A tryptophan sits on a strand of the target, a DUF4189 domain-containing protein from Gordonia, with a tyrosine two residues along. The starting design, an 85-residue helical minibinder, touches both and also lies against the target's N-terminal segment. All structures here are computed, and every effect on binding is judged from those predictions, not measured.

Target: MSMKRLIASVGIAAGLITTGAVAPTTPTADAAGTWGAIAWAYNGRAAGGYGSSTPGPAIREAKRRCGPQCGYFTFHDSCGAIAYQFSYGYNERRTRIARVWGYPSHRSARQAARNRLGWVTRVNSVCSWG

Starting design: NADDTDEIFEKAFKEFFKDFKEIVKKLPPEERDKKLLKELKLWIEDAKTQLGMSAKDVLYKVRSYRNSEEGKLIYKMVEEIVKEQ

The predicted pose of the binder on its target:
Amino acid sequence: MSMKRLIASVGIAAGLITTGAVAPTTPTADAAGTWGAIAWAYNGRAAGGYGSSTPGPAIREAKRRCGPQCGYFTFHDSCGAIAYQFSYGYNERRTRIARVWGYPSHRSARQAARNRLGWVTRVNSVCSWG
Amino acid sequence: NADDTDEIFEKAFKEFFKDFKEIVKKLPPEERDKKLLKELKLWIEDAKTQLGMSAKDVLYKVRSYRNSEEGKLIYKMVEEIVKEQ
């Protein structure tokens, strides 16, 4: 009797959060351009990696900076961002998180992430070229 | 080219909980609890690596499931996992 695992990812980006909406994760030796990655945790830690010809080095650097329990996502020849909304109600803490990828600039990625949440307490962006 | 991690969590947990409930119905308690705890630990590890969520974050997110017997069981199992960490 088998139970469904939470996330399925492809290639060396195994561990990417996916139910079908994340960036491509299948690198090739012939792929032009550069990769970026954002690693992040629910508590608000986030870090980036970039400038590699395959996703692995960018992921590794992002996770190294963020910590071993951080999730991550990648993007190619583009920018990504992560935004957090921390709010505190009576007897309740709430955290909302938006991830975006495939944007042409730091500013556009950050704005897209902000737009998904309406307001943010924190937003960070990474471009694959730095 | 955007997503909301809450939506991903809710969809994935609903699917896991569906399988969880089937095992509760089909297996005797001793065999059931061993299998369910093992599978739940793997699922929570996926939540850490894919969603950046600790076991404590998972516990908080699923607290509303305590309105059923199976939900009480999975909540208690997540609590035990949190205590191990």
């Amino acid at each position: 009797m088998s139970m469904k695992r939470l996330i399925a990812s492809v290639g060396i980006a195994a561990g990417l959060i996916t139910t079908g909406a994340v960036a491509p994760t299948t690198p090739t030796a012939d792929a032009a351009g550069t990769w970026g990655a954002i690693a992040w945790a629910y508590n608000g830690r986030a870090a980036g990696g970039y400038g590699s010809s395959t996703p692995g080095p960018a992921i590794r650097e992002a996770k190294r900076r963020c910590g071993p329990q951080c999730g991550y996502f990648t993007f190619h020849d583009s920018c990504g961002a992560i935004a957090y909304q921390f709010s505190y109600g009576y007897n309740e803490r709430r955290t909302r998180i938006a991830r975006v990828w495939g944007y042409p600039s730091h500013r556009s990625a950050r704005q897209a992430a902000r737009n998904r949440l309406g307001w943010v307490t924190r937003v960070n962006s990474v471009c694959s070229w730095g | 080219n955007a997503d909301d991690t809450d939506e991903i969590f809710e969809k994935a947990f609903k699917e896991f909980f569906k399988d969880f409930k089937e095992i509760v119905k089909k297996l005797p308690p001793e065999e059931r609890d061993k299998k369910l705890l093992k599978e739940l630990k793997l699922w929570i590890e996926d939540a850490k690596t894919q969603l950046g969520m600790s076991a404590k974050d998972v516990l908080y997110k699923v607290r509303s499931y305590r309105n059923s017997e199976e939900g009480k069981l999975i909540y208690k199992m997540v609590e035990e996992i949190v205590k191990e960490q």

Each design makes replacements in the parent sequence, the best binder so far, and is compared with it.

## Design 1: T5L

Problem: Binder T5, in helix 1, rests against target W40, I97 and R99 and forms a backbone hydrogen bond with I97. What does T5L do?

Solution: The design is predicted to bind much more tightly. Leucine keeps W40, I97 and the backbone bond, trading R99 for target Y42. Elsewhere, binder E7 pairs with target R116, and binder L51 reaches target A8 and W40. A larger, fully nonpolar side chain probably suits this aromatic and aliphatic patch better than threonine. T5L enters the parent sequence.

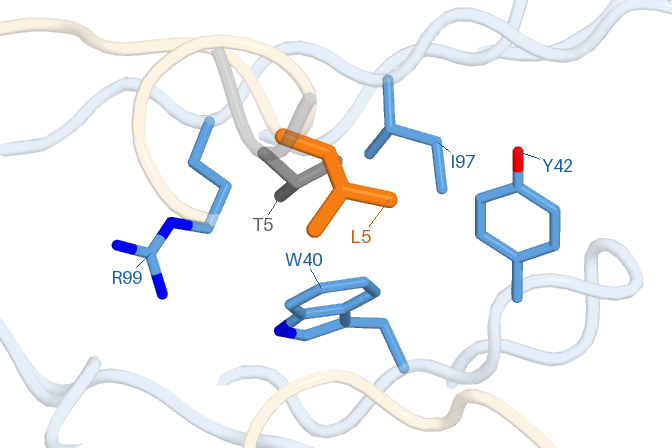
T5L beside target W40, Y42, I97 and R99, with the old side chain gray, the new one orange and target residues blue. Throughout, dashed lines are the polar contacts of just the one model drawn; the text counts only contacts that most of the models share.

## Design 2: D3R and Q50R

Problem: Binder D3, in the opening loop, forms a salt bridge and backbone bond with target R99 and touches W101. Binder Q50, in helix 2, contacts target L6 and I7 and hydrogen-bonds to the L6 and A8 backbone. What follows from D3R with Q50R?

Solution: By the model, this design is far less likely to bind. Binder R3 loses the salt bridge, while R50 exchanges its backbone bonds for a hydrogen bond to target Y72. Putting a positive charge near target R99 may hurt, but the two effects cannot be separated.

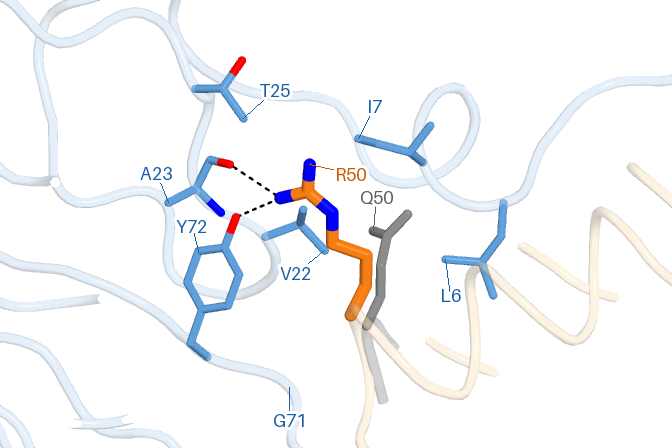
Q50R with target L6, I7 and Y72.

## Design 3: E15D and L51Q

Problem: Binder E15, in helix 1, lies against target K4, and binder L51, in helix 2, against target L6, A8 and W40. How do E15D and L51Q fare together?

Solution: The pair is predicted to bind more weakly. The shorter D15 only grazes target K4 and S9, and Q51 retains just L6. Reduced reach or a polar group on a nonpolar surface could be responsible.

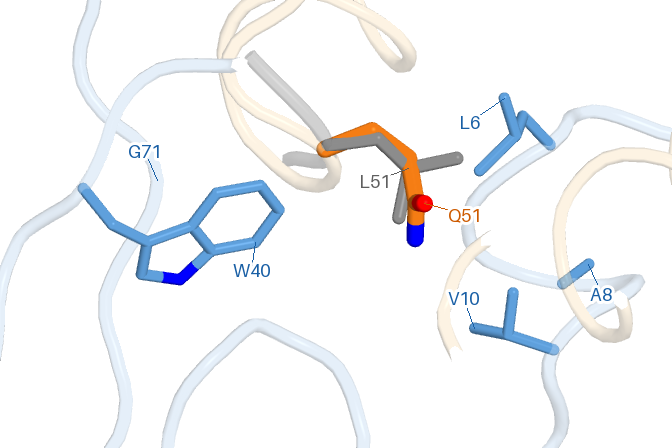
L51Q with target L6, A8 and W40.

## Design 4: E15W

Problem: What happens when E15W puts a large ring in place of the binder glutamate touching target K4?

Solution: Predicted binding is much weaker. Tryptophan hardly meets K4, and the salt bridge from binder E7 to target R116 disappears. A long acidic side chain plausibly fits beside this lysine better.

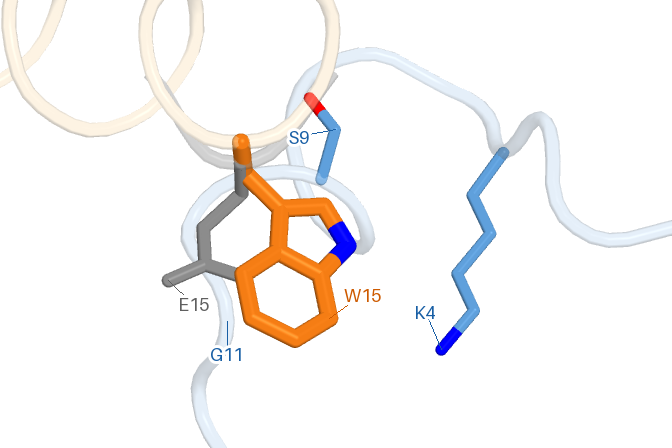
E15W with target K4, S9 and G11.

## Design 5: K56E

Problem: Binder K56, in helix 3, has no lasting contact with the target. What does the charge reversal K56E do?

Solution: It makes the design far less likely to bind, by the model. E56 is also out of contact. Binder L5 loses target Y42 and binder K48 loses target Q69, but the contacts do not explain why.

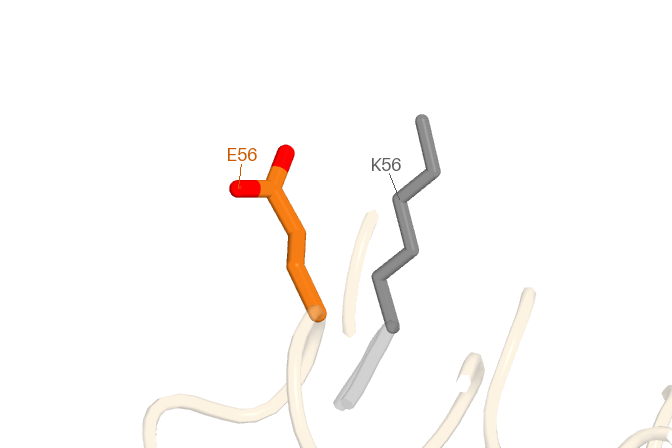
K56E, with no target residue close enough to draw.

## Design 6: F16L and G52L

Problem: Binder F16, in helix 1, sits against target M3. Binder G52, in the loop after helix 2, makes a backbone hydrogen bond with target Y42. What comes of F16L with G52L?

Solution: The model finds binding much less likely and cannot place the binder reliably. Leucine may crowd the glycine's loop or hold M3 poorly; neither replacement is tested alone.

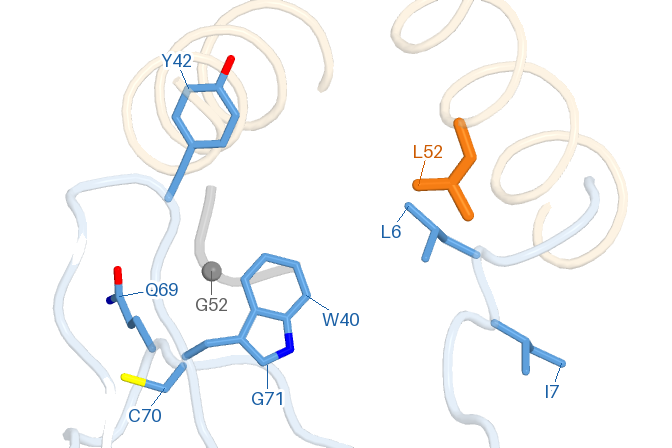
G52L laid onto the parent's pose, near target W40, Y42 and Q69.

## Design 7: E45N

Problem: Binder E45, in helix 2, makes no consistent target contact. How does E45N compare with the parent sequence?

Solution: It is predicted to bind more weakly. N45 stays clear of the target too, so contacts offer no explanation. Asparagine's lower preference for helices is one possibility.

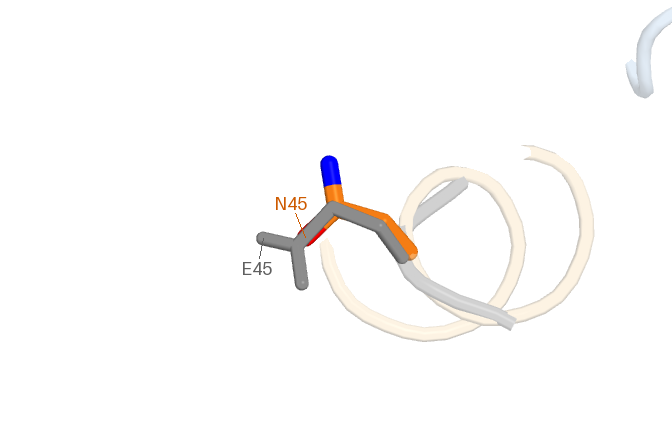
E45N, with no target residue near enough to show.

## Design 8: D3E and L27E

Problem: Binder D3 pairs with target R99 through charge and backbone and touches W101, while binder L27 lies in a loop with no regular target contact. What do D3E and L27E bring?

Solution: Tighter binding is predicted, in a shifted pose. Binder E3 keeps the R99 salt bridge, contacts target L16 and I97, and moves its backbone bond to I97. Binder L5 now bonds to the target T95 backbone, and binder D6 to target Y42, while the first two binder residues release target W101 and V100. Glutamate's extra length may allow this arrangement, although E27, still out of contact, could contribute. Both replacements join the parent sequence.

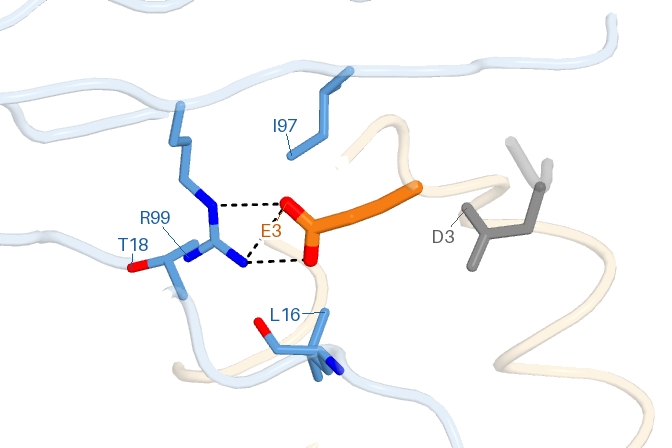
D3E with target L16, I97 and R99, the old binder laid onto the new pose.

## Design 9: F16M

Problem: Binder F16 leans on target M3. What is the effect of F16M?

Solution: Predicted binding is essentially unchanged. Methionine still touches M3, suggesting that a flexible nonpolar chain can stand in for the ring. The parent sequence keeps F16.

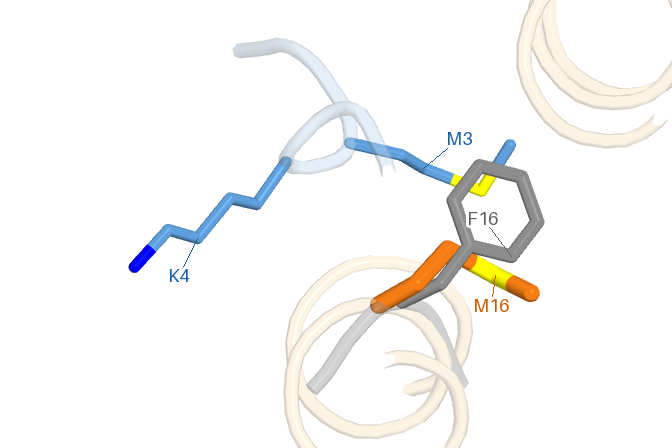
F16M with target M3 and K4.

## Design 10: E3Y and L5D

Problem: Binder E3 contacts target L16, I97 and R99, and binder L5 contacts target W40, Y42, I97 and the T95 backbone. What results from E3Y with L5D?

Solution: The design is much less likely to bind, by the model, and has no dependable pose. Tyrosine cannot form the R99 salt bridge, and aspartate brings charge to a nonpolar patch. Either or both may matter.

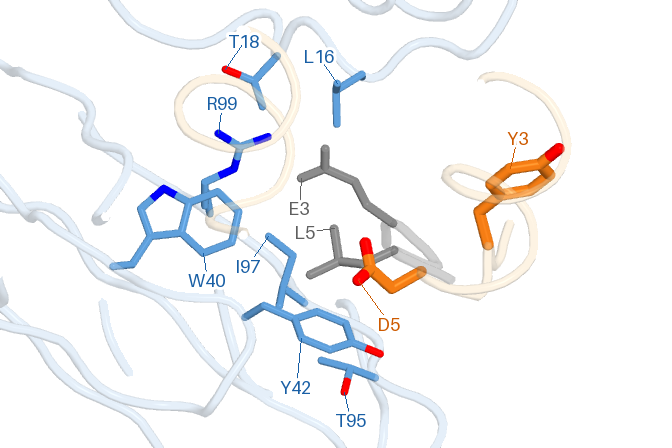
E3Y and L5D laid onto the parent's pose, near target W40, Y42, I97 and R99.

## Design 11: L5I

Problem: Binder L5 nestles against target W40, Y42 and I97. What does its isomer do in L5I?

Solution: The design is about as likely to bind, by the model. Isoleucine loses W40 but holds Y42, I97 and the backbone bond to target T95. Nonpolar bulk seems to matter more than exact shape. L5 stays.

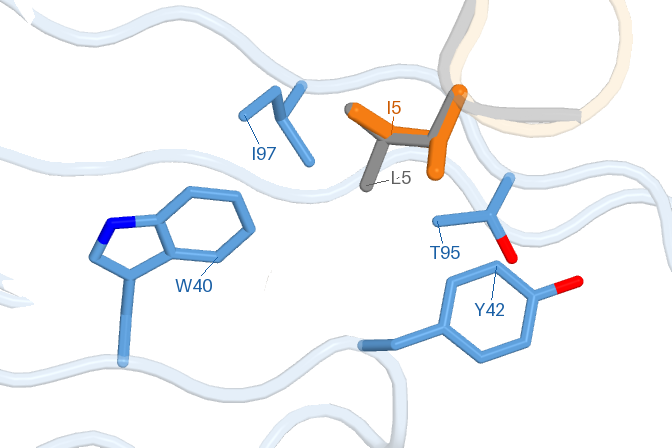
L5I with target W40, Y42, T95 and I97.

## Design 12: K48E

Problem: Binder K48, in helix 2, touches target Q69 and lies near the like-charged target K63. How does K48E fare?

Solution: No real change in binding is predicted. Glutamate keeps Q69 and removes the like-charge pairing but gains no salt bridge, and binder S54 loses Q69. Charge here appears to count for little, and K48 remains.

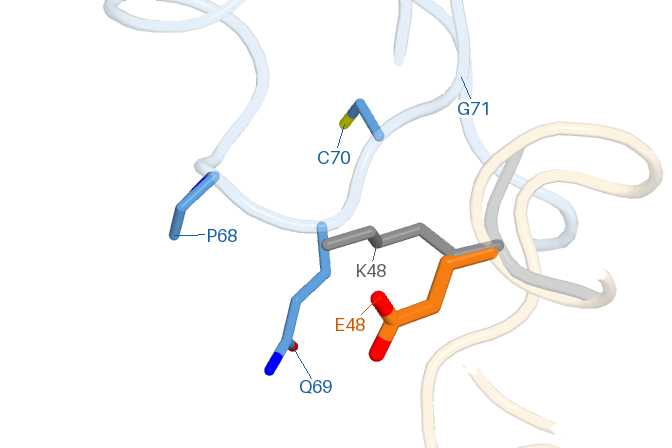
K48E with target P68, Q69, C70 and G71.

## Design 13: E10V

Problem: Binder E10, in helix 1, forms a salt bridge with target R94 but sits near target E92. What does E10V do?

Solution: The model rates binding about equally likely. Valine makes no stable target contact, so losing an attraction and a repulsion together may cancel out. The parent sequence retains E10.

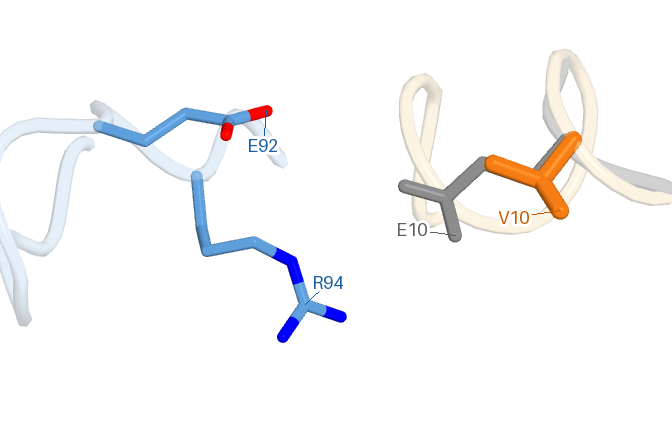
E10V with target E92 and R94.

## Design 14: L51G

Problem: In the current pose, binder L51 only brushes target L6, L16, W40 and Y42. What happens with L51G?

Solution: The design is predicted to bind more weakly. Glycine skims target I12, W40 and Y42, while binder A12 loses target L6, and binder E15 and D19 lose their bonds to target K4. Leucine may support the surrounding interface or steady helix 2, which would also fit the design containing L51Q.

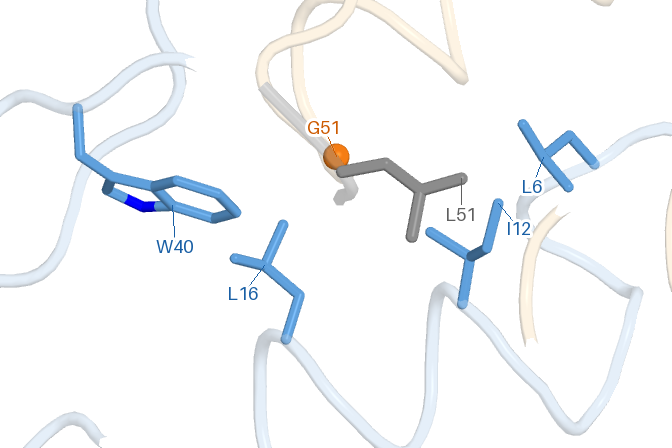
L51G with target L6, I12, L16 and W40.

## Design 15: F20V and Q85S

Problem: Binder F20, in helix 1, contacts target M3, and the binder's last residue, Q85, lightly touches target Q69. What do F20V and Q85S change?

Solution: Predicted binding stays about level. V20 scarcely reaches M3, S85 leaves the target, and binder E15 loses its salt bridge to target K4. Other binder residues around M3 may compensate. Neither replacement is kept.

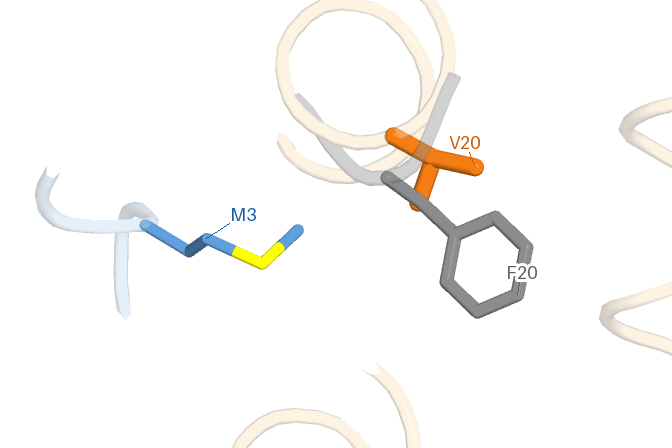
F20V with target M3.

## Design 16: L5D

Problem: Binder L5 lies against target W40, Y42 and I97 and bonds to the T95 backbone. What does L5D do alone?

Solution: Binding is predicted to weaken, and the pose moves. Aspartate leaves both aromatic rings for a salt bridge with target R96 and hydrogen bonds to I97, while binder E3 loses I97. These polar contacts apparently cannot repay the lost nonpolar packing. The drop is milder than with E3Y included, suggesting that E3Y added harm of its own.

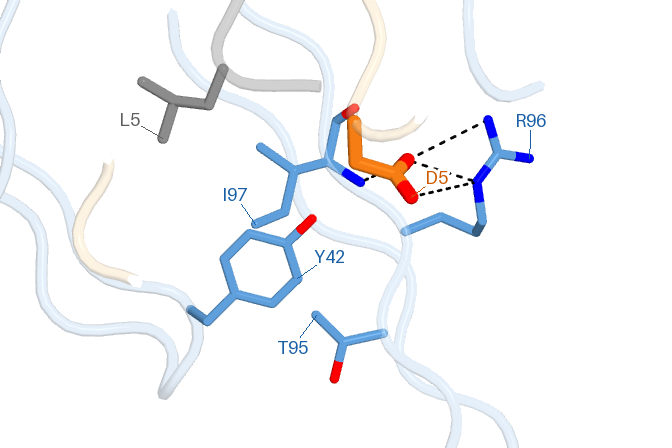
L5D with target Y42, T95, R96 and I97, the old binder laid onto the new pose.

## What the target wants

The best overall is design 8, carrying D3E, T5L and L27E. It has a confidently modelled interface and is predicted to bind much more tightly than the starting design.

Final design: NAEDLDEIFEKAFKEFFKDFKEIVKKEPPEERDKKLLKELKLWIEDAKTQLGMSAKDVLYKVRSYRNSEEGKLIYKMVEEIVKEQ

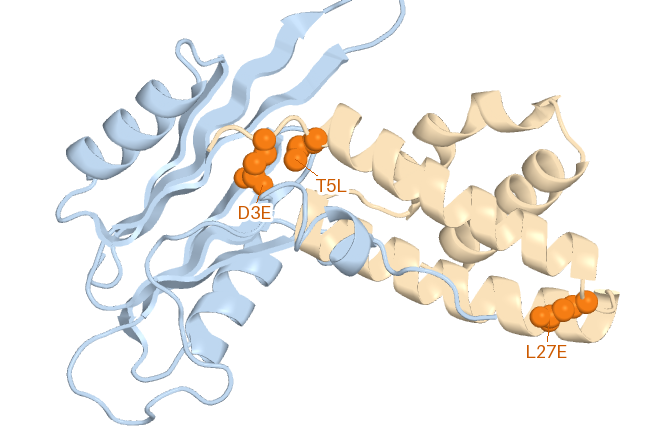
The final complex, with the target pale blue, the binder pale orange and the side chains that differ from the start as orange spheres.

The predictions favor leucine or isoleucine at binder position 5, on the patch formed by target W40, Y42 and I97. They favor an acid at binder position 3 facing target R99, with glutamate best, though it arrives together with L27E. Backbone bonds from these two positions attach the binder to the target strand at T95 and I97.

Along the target's N-terminal segment, the predictions favor binder E15 near target K4, phenylalanine or methionine at binder position 16 against target M3, and binder L51 near target L6. Binder D46 pairs with target R5 throughout the comparison of start and finish but is never varied. Binder positions 10, 20, 48 and 85 tolerate the replacements tried.

The predictions argue against aspartate or threonine at binder position 5, tryptophan at 15 and glycine at 51. Binder Q50 and G52 are safest left alone, though each is changed only in a pair. K56E and E45N are also best avoided: both weaken predicted binding without touching the target.